The target is serine O-acetyltransferase from Aquitalea, an enzyme of cysteine biosynthesis. The binder, an antibody Fv, sits on a site made mostly of loops.

Target sequence: MGVRNGWIDHFFNDRWRYVRLLRQSEYNHNIGCFFLIRIFVEIRRRRLGRLLGYSIPLNAFGPGLALPHRGDIVVNSYARIGPNCRIHIGTNIGTQIGTLDEVPVMGRNCYIGPGAKLYGKIVIGDNVIIGANAVVNKSFPEGNCTIAGIPARVISEKSTVGLFSCGYEESGKE

Starting Fv: VH: EVQLVESGGGLVQPGGSLRLSCAASGFTYGYYSSHWVRQAPGKGLEWVGLIDTLRGKTIYDPKFQDRATISADNSKNTAYLQMNSLRAEDTAVYYCAREYRYTIQYWGQGTLVTVSS VL: DIQMTQSPSSLSASVGDRVTITCRASRDIKDNLNWYQQKPGKAPKVLIYYAKARQEGVPSRFSGSGSGTDYTLTISSLQPEDFATYYCLQDLRKQQTFGQGTKVEIK

The two are predicted to dock like this:
């Protein structure tokens, strides 16, 4: 049975457990669940986040978030990132200096390479590969490309299409 | 699929109030701002305001600031527009809309409000 | 408060014509401009966002250009289904402003 292939790994995978706590805490918060339940789950999420290096706010990422490695990830609470994205360590998604709510938004099925820094009111489209250590401070709204460099620019039309295994589909497609 | 359905339109007397609802479905995660846009018969689109449903912050076009209130109930995935002191020029189709990645992208079909005696 | 001036207010064109519609903002809006199409009795539909990015499913005959305060929507070869009213919308900050609209009619 396909469900059983990964269930042992799930029980011992701290990063998988973090995503589960993240989704539960989001649900509890968004529905307005009983206060004590909300606090217990959120405390556990934050404690595990400190161990793994993750500062990921509620409601920033869509379904299917992949966290391949432990290490520092810092994401501003205004950030909105679509489903099926993968984010590596050493990354920061933040505001433009002097603002609180000018933060990146990003589409679905994106790869955020290790060390990438994204900031300001910018739009990243779907299916984008962000190269290691890229500094992304302008928009790439059309997507379907690879961006890299300091500052980032399009370096190829290679995209994430076909790179990830089965992920979440908002319409229910696989 | 993403759907937005407005309700609460109809005939209103001058000086009265409207309260419109916008029920959303097909959104799974991410709280995007809800917008209200209206269009008087034969006229152009007019932005009324928004609510950031995650933070509860509202922004209005100054024309409506004193008499419009936008709110949301996240447990029902529903946004609301209350407008008071209605006049004939408030007769319009009222659209709710939801933004995606800073862009107003999803629209309801609209609900007509007619202000006349 | 940012004012948007859209021109022309209407135009007549034939199938196959190249059509241009312009919007001018009262200040630099840094490509924070969207274009919408609205057919009678229907809600608007986004065509172009962030000045130049075409929405998924929008035909390639629609393109956006411009920068700063001056922006243009171009329909390279008008089709029968393109007869509609077109609006620009600035979204530089949270408050947003539509242009007055451009009705594109069959000649």
């Amino acid at each position: 049975m396909g469900v059983r292939n990964g269930w042992i790994d799930h029980f011992f995978n701290d990063r998988w457990r973090y995503v589960r706590l993240l989704r539960q805490s989001e649900y509890n918060h968004n529905i307005g669940c009983f206060f004590l339940i909300r606090i217990f789950v959120e405390i556990r999420r934050r404690r595990l986040g400190r161990l793994l290096g993750y500062s990921i706010p509620l409601n920033a990422f869509g379904p299917g978030l992949a966290l391949p490695h432990r290490g520092d990830i810092v994401v501003n609470s205004y950030a909105r990132i679509g489903p099926n994205c993968r984010i590596h360590i050493g990354t920061n998604i933040g505001t433009q200096i002097g603002t609180l709510d000018e933060v990146p938004v990003m589409g679905r099925n994106c790869y955020i390479g290790p060390g990438a820094k994204l900031y300001g009111k910018i739009v990243i489209g779907d299916n984008v590969i962000i190269g290691a250590n890229a500094v992304v401070n302008k928009s790439f709204p059309e997507g379907n490309c690879t961006i890299a460099g300091i500052p980032a620019r399009v370096i190829s039309e290679k995209s994430t299409v076909g790179l990830f295994s089965c992920g979440y589909e908002e319409s229910g497609k696989e | 699929e993403v759907q937005l359905v407005e309700s609460g339109g109809g005939l209103v007397q001058p000086g009265g109030s409207l309260r419109l609802s916008c029920a959303a479905s097909g959104f799974t995660y991410g709280y995007y701002s809800s917008h209200w846009v209206r269009q008087a018969p034969g006229k152009g689109l007019e932005w009324v305001g928004l609510i950031d449903t995650l933070r509860g912050k509202t922004i209005y076009d100054p024309k409506f600031q004193d008499r419009a209130t936008i709110s949301a109930d996240n447990s029902k995935n529903t946004a609301y527009l209350q407008m008071n002191s209605l006049r004939a020029e408030d007769t319009a189709v009222y659209y709710c809309a939801r933004e995606y990645r800073y862009t107003i992208q999803y629209w309801g079909q609209g609900t007509l409000v007619t202000v006349s005696s | 408060d940012i004012q948007m001036t859209q021109s022309p207010s209407s135009l007549s064109a034939s199938v196959g014509d190249r059509v241009t519609i312009t919007c001018r903002a009262s200040r630099d809006i840094k490509d924070n401009l969207n274009w919408y199409q609205q057919k009678p009795g229907k809600a608007p539909k986004v065509l172009i966002y962030y000045a130049k990015a075409r929405q998924e499913g929008v035909p390639s005959r629609f393109s956006g250009s411009g920068s700063g305060t001056d922006y243009t929507l171009t329909i390279s070869s008008l089709q029968p289904e393109d007869f509609a009213t077109y609006y620009c919308l600035q979204d530089l900050r949270k408050q947003q402003t539509f242009g007055q609209g451009t009705k594109v009619e069959i000649k």

All structures and binding effects are computed, and none is measured. Numbering is sequential along each chain. Binder residues are labelled VH or VL; all others are the target's.

Initially, VH Y31, Y32 and D52 gather around target R80, while VH R101 and Y102 cover the area around target V105. The light chain reaches target D101, K121 and P141. Each variant is compared with the parent sequence, the best design so far.

## Variant 1

VH L54H/Y102T ranks far lower. In the parent, VH L54 rests on N59, while VH Y102 lies against V105 and K121 and hydrogen-bonds to the V103 backbone. Threonine probably cannot span that surface, but the variant has no reliable pose, and either substitution could be responsible.

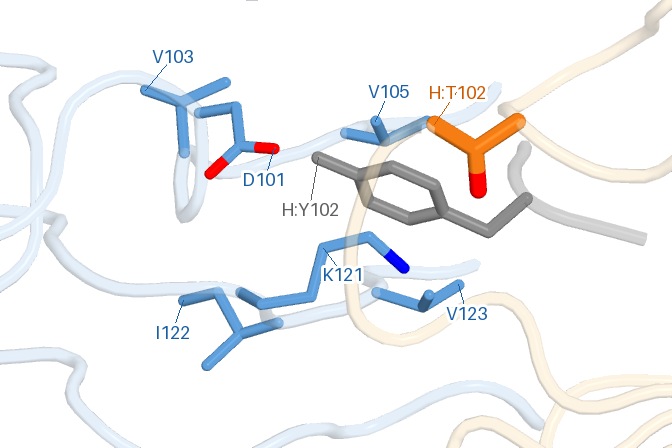
VH Y102T near V103, V105 and K121, with the old side chain gray, the new one orange and target residues blue. Here and below, any dashes link polar atoms that lie close in one sampled model; some don't hold up in repeat predictions, and the text doesn't count them.

## Variant 2

VH R101K with VL K94V leaves predicted affinity about the same, so the parent stays. VH K101 keeps the salt bridge to D126 and packing on M106 and G107, trading V105 for V123. VL V94 gives up a salt bridge to D101, suggesting that this pair is dispensable.

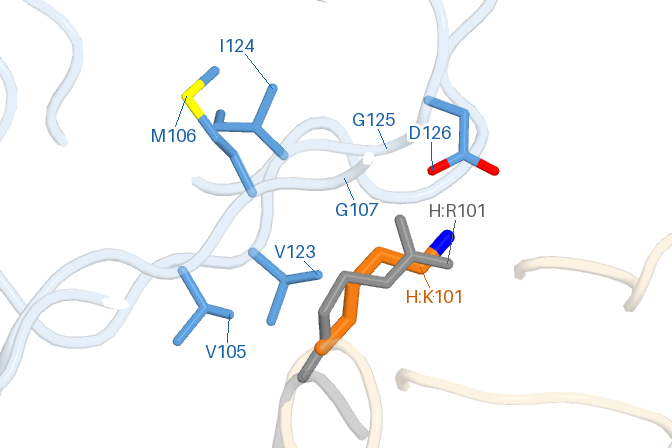
VH R101K beside target M106, G107, V123 and D126.

## Variant 3

The calculation strongly disfavors VH Y29Q/R101N and finds no dependable pose. VH Y29 only grazes the target in the parent, so the likelier cause is VH N101, which lacks both arginine's charge for D126 and its long carbon chain for V105 and M106.

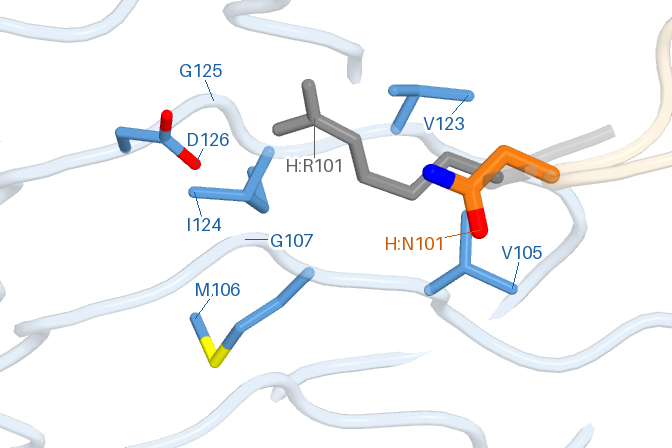
VH R101N with target V105, M106 and D126.

## Variant 4

VH Y31W/D52N ranks level with the parent, which is kept. Both the backbone hydrogen bond from VH 31 and the salt bridge from VH 52 to R80 disappear. The pose shifts, and new packing, including VH Y29 on G62 and VH L54 on Y78, may compensate.

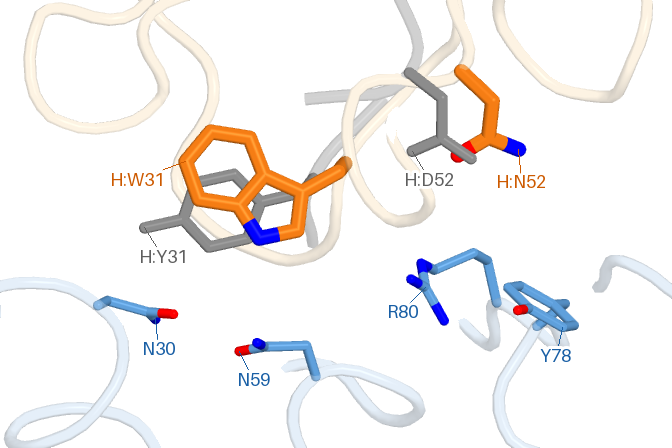
VH Y31W/D52N near target N59, Y78 and R80.

## Variant 5

Predicted affinity is lower for VH Y31F/S33P/R101S with VL L92M. VH F31 and VL M92 retain their backbone hydrogen bonds, and VH P33 just brushes R80. The clearest loss is at VH 101, where serine forfeits the D126 salt bridge and seems too small to cover V105, M106 and G107.

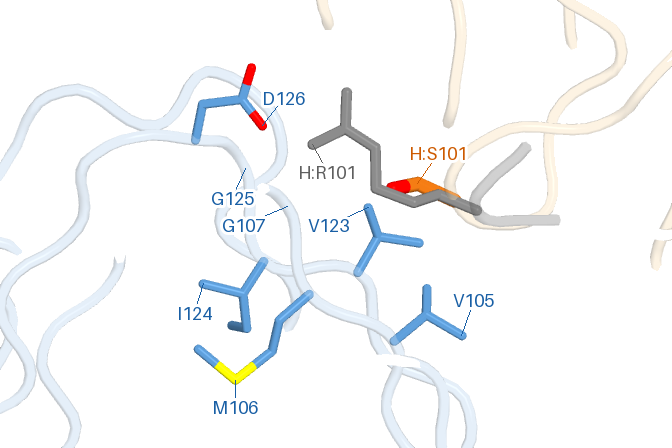
VH R101S facing target V105, M106, G107 and D126.

## Variant 6

VH T28S/Y29I/L54E/R55P ranks much lower. VH T28 and Y29 hardly engage the parent's site, whereas VH L54 meets N59, and VH R55 hydrogen-bonds to S77 and leans on Y78. Putting a charge and a rigid proline into CDR-H2 may disrupt this region, but without a trustworthy pose the cause stays open.

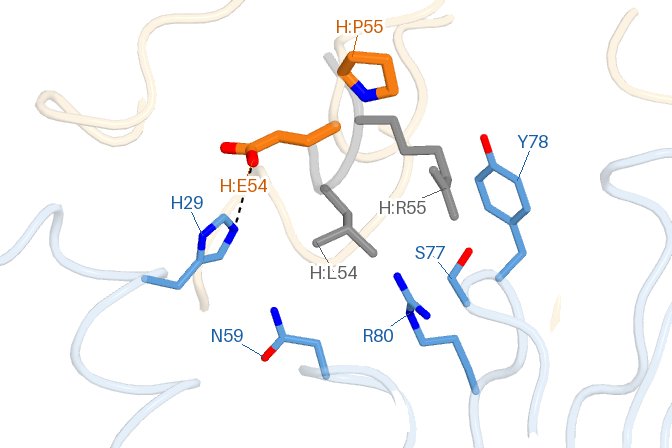
VH L54E/R55P near target N59, S77 and Y78.

## Variant 7

VH Y29H/G30D/L54F with VL Y50D is predicted to be neutral and is not retained. VH H29 gains packing on N59, F61 and G62, VH F54 extends to target H29 and L58, and VH D30 stays marginal. Possibly offsetting these gains, VL D50 loses tyrosine's hydrogen bond to S139 and its packing on P141.

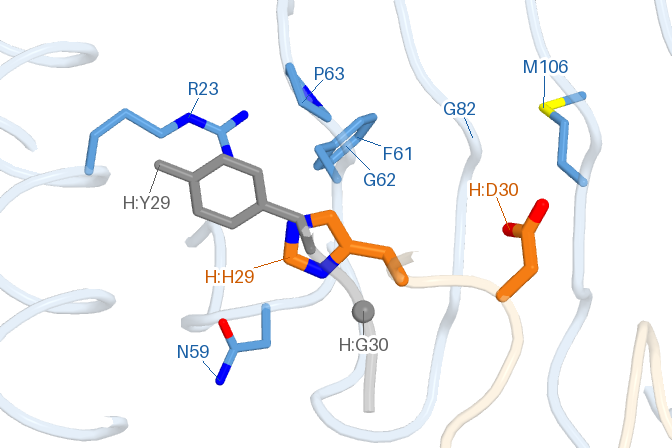
VH Y29H/G30D beside target N59, F61 and G62.

## Variant 8

VH S33N/Y100L with VL Y50F/K52P ranks about the same, leaving the parent in place. Only VL 50 has substantial contacts to lose. Phenylalanine still lies on S139 but drops the hydrogen bond and the P141 contact, so the hydroxyl appears unimportant.

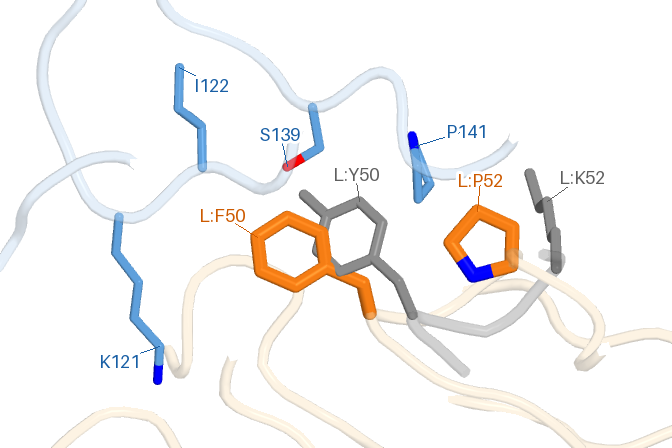
VL Y50F/K52P near target S139 and P141.

## Variant 9

VH G30N/Y32W ranks higher and becomes the parent sequence. The larger ring of VH W32 keeps tyrosine's contact with R80 and also reaches V105, a plausible source of the gain, while VH N30 makes no lasting contact. The pose also moves, adding a salt bridge from VH K57 to D101 and removing light-chain hydrogen bonds to S139 and P141, so the credit is uncertain.

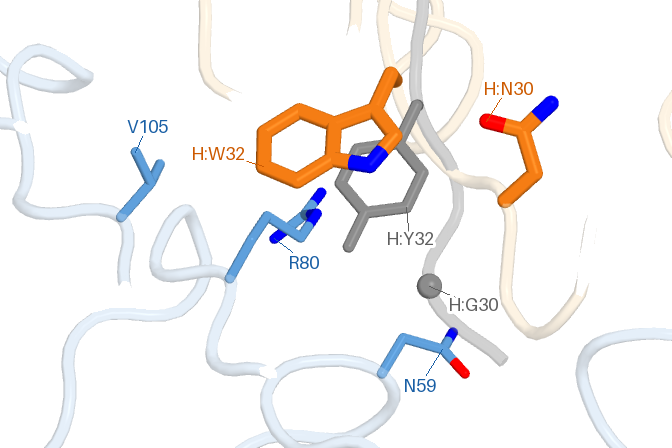
VH G30N/Y32W with target N59, R80 and V105.

## Variant 10

VH R101L with VL D91L is predicted to stabilize the complex and is carried forward. In the parent, VH R101 touches V123 and pairs with D126. Leucine surrenders the salt bridge but covers V105, M106, G107 and V123, suggesting that this patch rewards nonpolar packing more than charge.

VL L91 keeps the backbone hydrogen bond to K121 and may also contribute. Elsewhere, VH T28 and Y29 gain hydrogen bonds to target Y168 and E170, respectively.

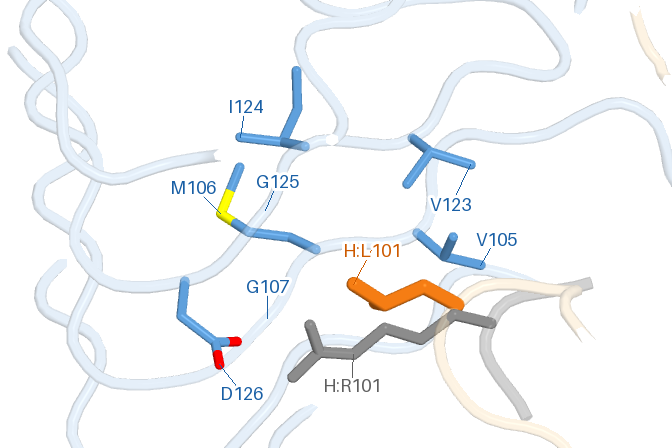
VH R101L against target V105, M106, G107 and V123.

## Variant 11

Predicted affinity is essentially unchanged by VH Y31Q with VL D31E, and the parent stands. VH Q31 loses the ring's packing on F61 and G62 but still engages R80 and hydrogen-bonds to the target backbone, which may be enough. VL 31 has no steady contact in either form.

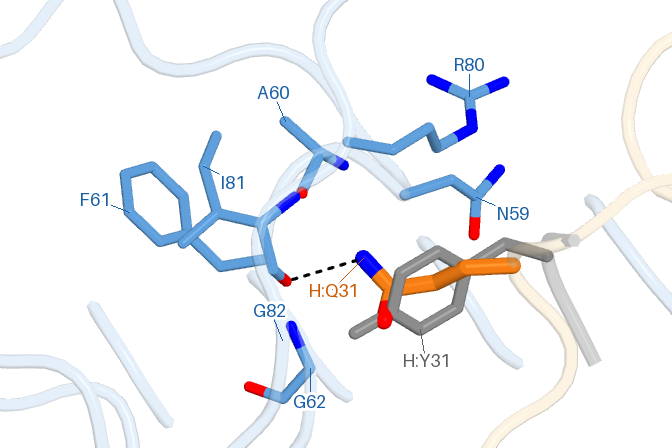
VH Y31Q among target A60, F61, G62, R80 and I81.

## Variant 12

VH Y29N/W32L is disfavored by the calculation. VH N29 loses tyrosine's packing on P63, P83 and E170, along with the E170 hydrogen bond, and VH L32 no longer holds R80 or V105. Both smaller side chains seem unable to reach the surfaces that the rings cover.

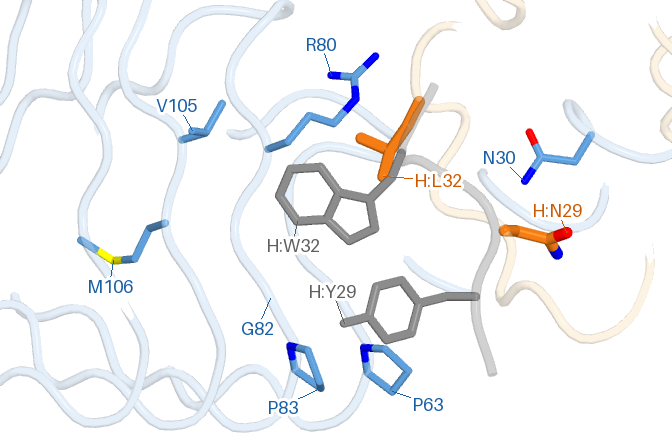
VH Y29N/W32L near target P63, R80, P83 and V105.

## Variant 13

VH W32F/Y102V/Y106S with VL K94E is predicted to destabilize the complex greatly. VH F32 only skims R80, VH V102 loses the V103 hydrogen bond and most of its packing, and VH S106 lets go of K173. VL E94 replaces a salt bridge with a like charge beside D101. Lost aromatic surface and repulsion probably add up, though their shares cannot be separated.

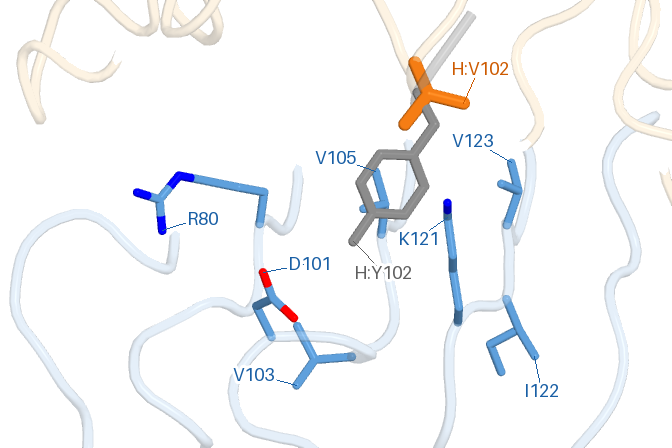
VH Y102V beside target V103, V105, K121 and V123.

## Variant 14

VH L101Q with VL R93K ranks lower. VL K93 preserves the salt bridge to E102, which points toward the heavy-chain substitution. VH Q101 hydrogen-bonds to the M106 backbone but packs only against V105, apparently a poor exchange for leucine's broader nonpolar contact.

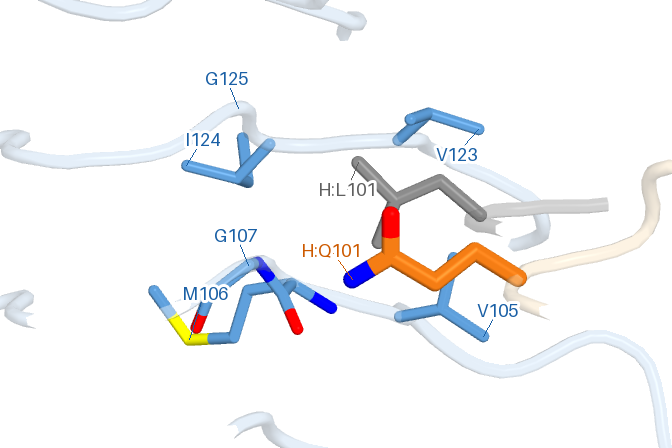
VH L101Q with target V105, M106, G107 and V123.

## Variant 15

With VH T28R/E99Q, predicted affinity is lower. VH T28 packs against Y168 and hydrogen-bonds to it, while arginine does neither, and neighboring VH Y29 loses E170. These losses may explain the result, although VH 99, which has no steady target contact before or after, could act indirectly.

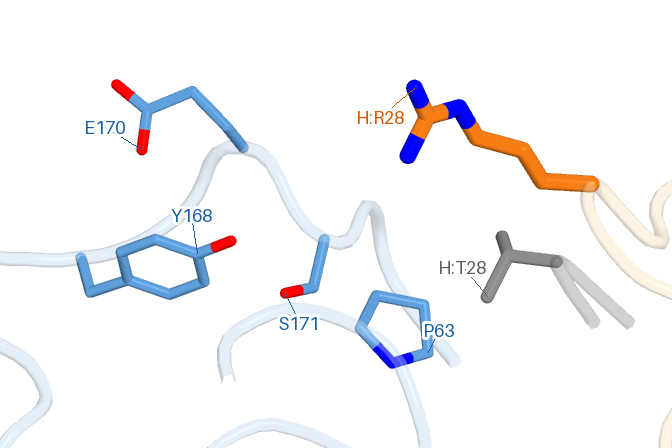
VH T28R near target P63, Y168 and E170.

## Variant 16

The calculation favors VH L54M/R55P with VL Y50T/L92Y, making it the parent sequence. Where leucine meets target N30 and N59, flexible VH M54 lies across target H29, L58 and N59 and adds a backbone hydrogen bond to R80. VL Y92 retains the backbone bond to K121 and gains packing and a hydrogen bond with E102.

VH P55 gives up contacts with S77 and Y78 but removes a positive charge near R80, and VL T50 keeps P141 while losing V123. New packing and reduced repulsion may together outweigh the losses. VH R55P also occurs in variant 6, so proline is tolerated here in at least some contexts.

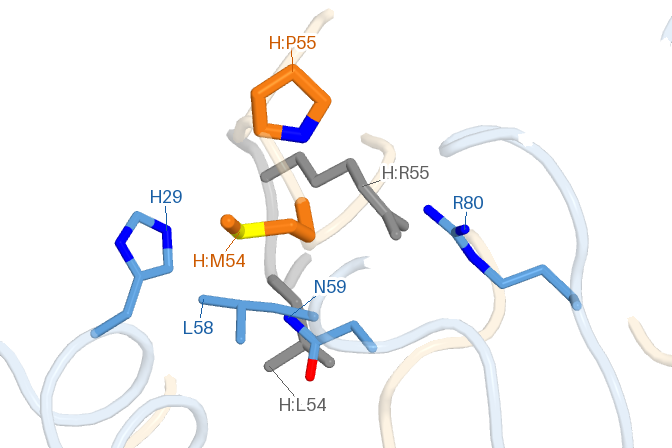
VH L54M/R55P near target H29, L58, N59 and R80, with the old binder laid onto the new pose.

## Best design

Variant 16 is the best overall, ranking far higher than the start, with a confidently predicted interface. It carries VH G30N/Y32W/L54M/R55P/R101L and VL Y50T/D91L/L92Y.

Final Fv: VH: EVQLVESGGGLVQPGGSLRLSCAASGFTYNYWSSHWVRQAPGKGLEWVGLIDTMPGKTIYDPKFQDRATISADNSKNTAYLQMNSLRAEDTAVYYCAREYLYTIQYWGQGTLVTVSS VL: DIQMTQSPSSLSASVGDRVTITCRASRDIKDNLNWYQQKPGKAPKVLIYTAKARQEGVPSRFSGSGSGTDYTLTISSLQPEDFATYYCLQLYRKQQTFGQGTKVEIK

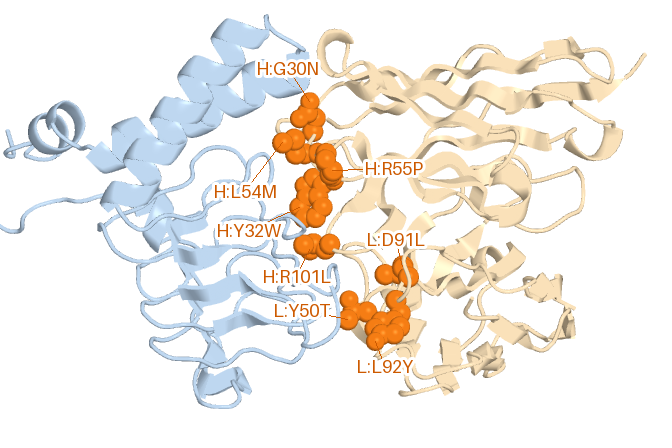
The final complex, with the target pale blue, the binder pale orange and side chains that differ from the start as orange spheres.

## What the target wants

The predictions favor nonpolar coverage of target V105, M106, G107 and V123. Leucine suits VH 101, and arginine or lysine is workable, probably through its long carbon chain. Alongside it, the favored residues are large aromatics: VH W32 to bridge R80 and V105, and VH Y102 to reach the V103 backbone.

Around this core, the best design uses VH Y29 on P63 and P83, hydrophobic VH M54 near L58, and VL Y92 at E102. VH Y31 and D52 engage target R80 but appear more tolerant of substitution, while VL 91 and 92 hold target K121 through their backbones.

Disfavored variants put a neutral polar residue at VH 101, shrink VH 32 or 102, or place arginine at VH 28, histidine or glutamate at VH 54, or an acid at VL 94. Because every variant combines substitutions, each of these preferences remains an inference.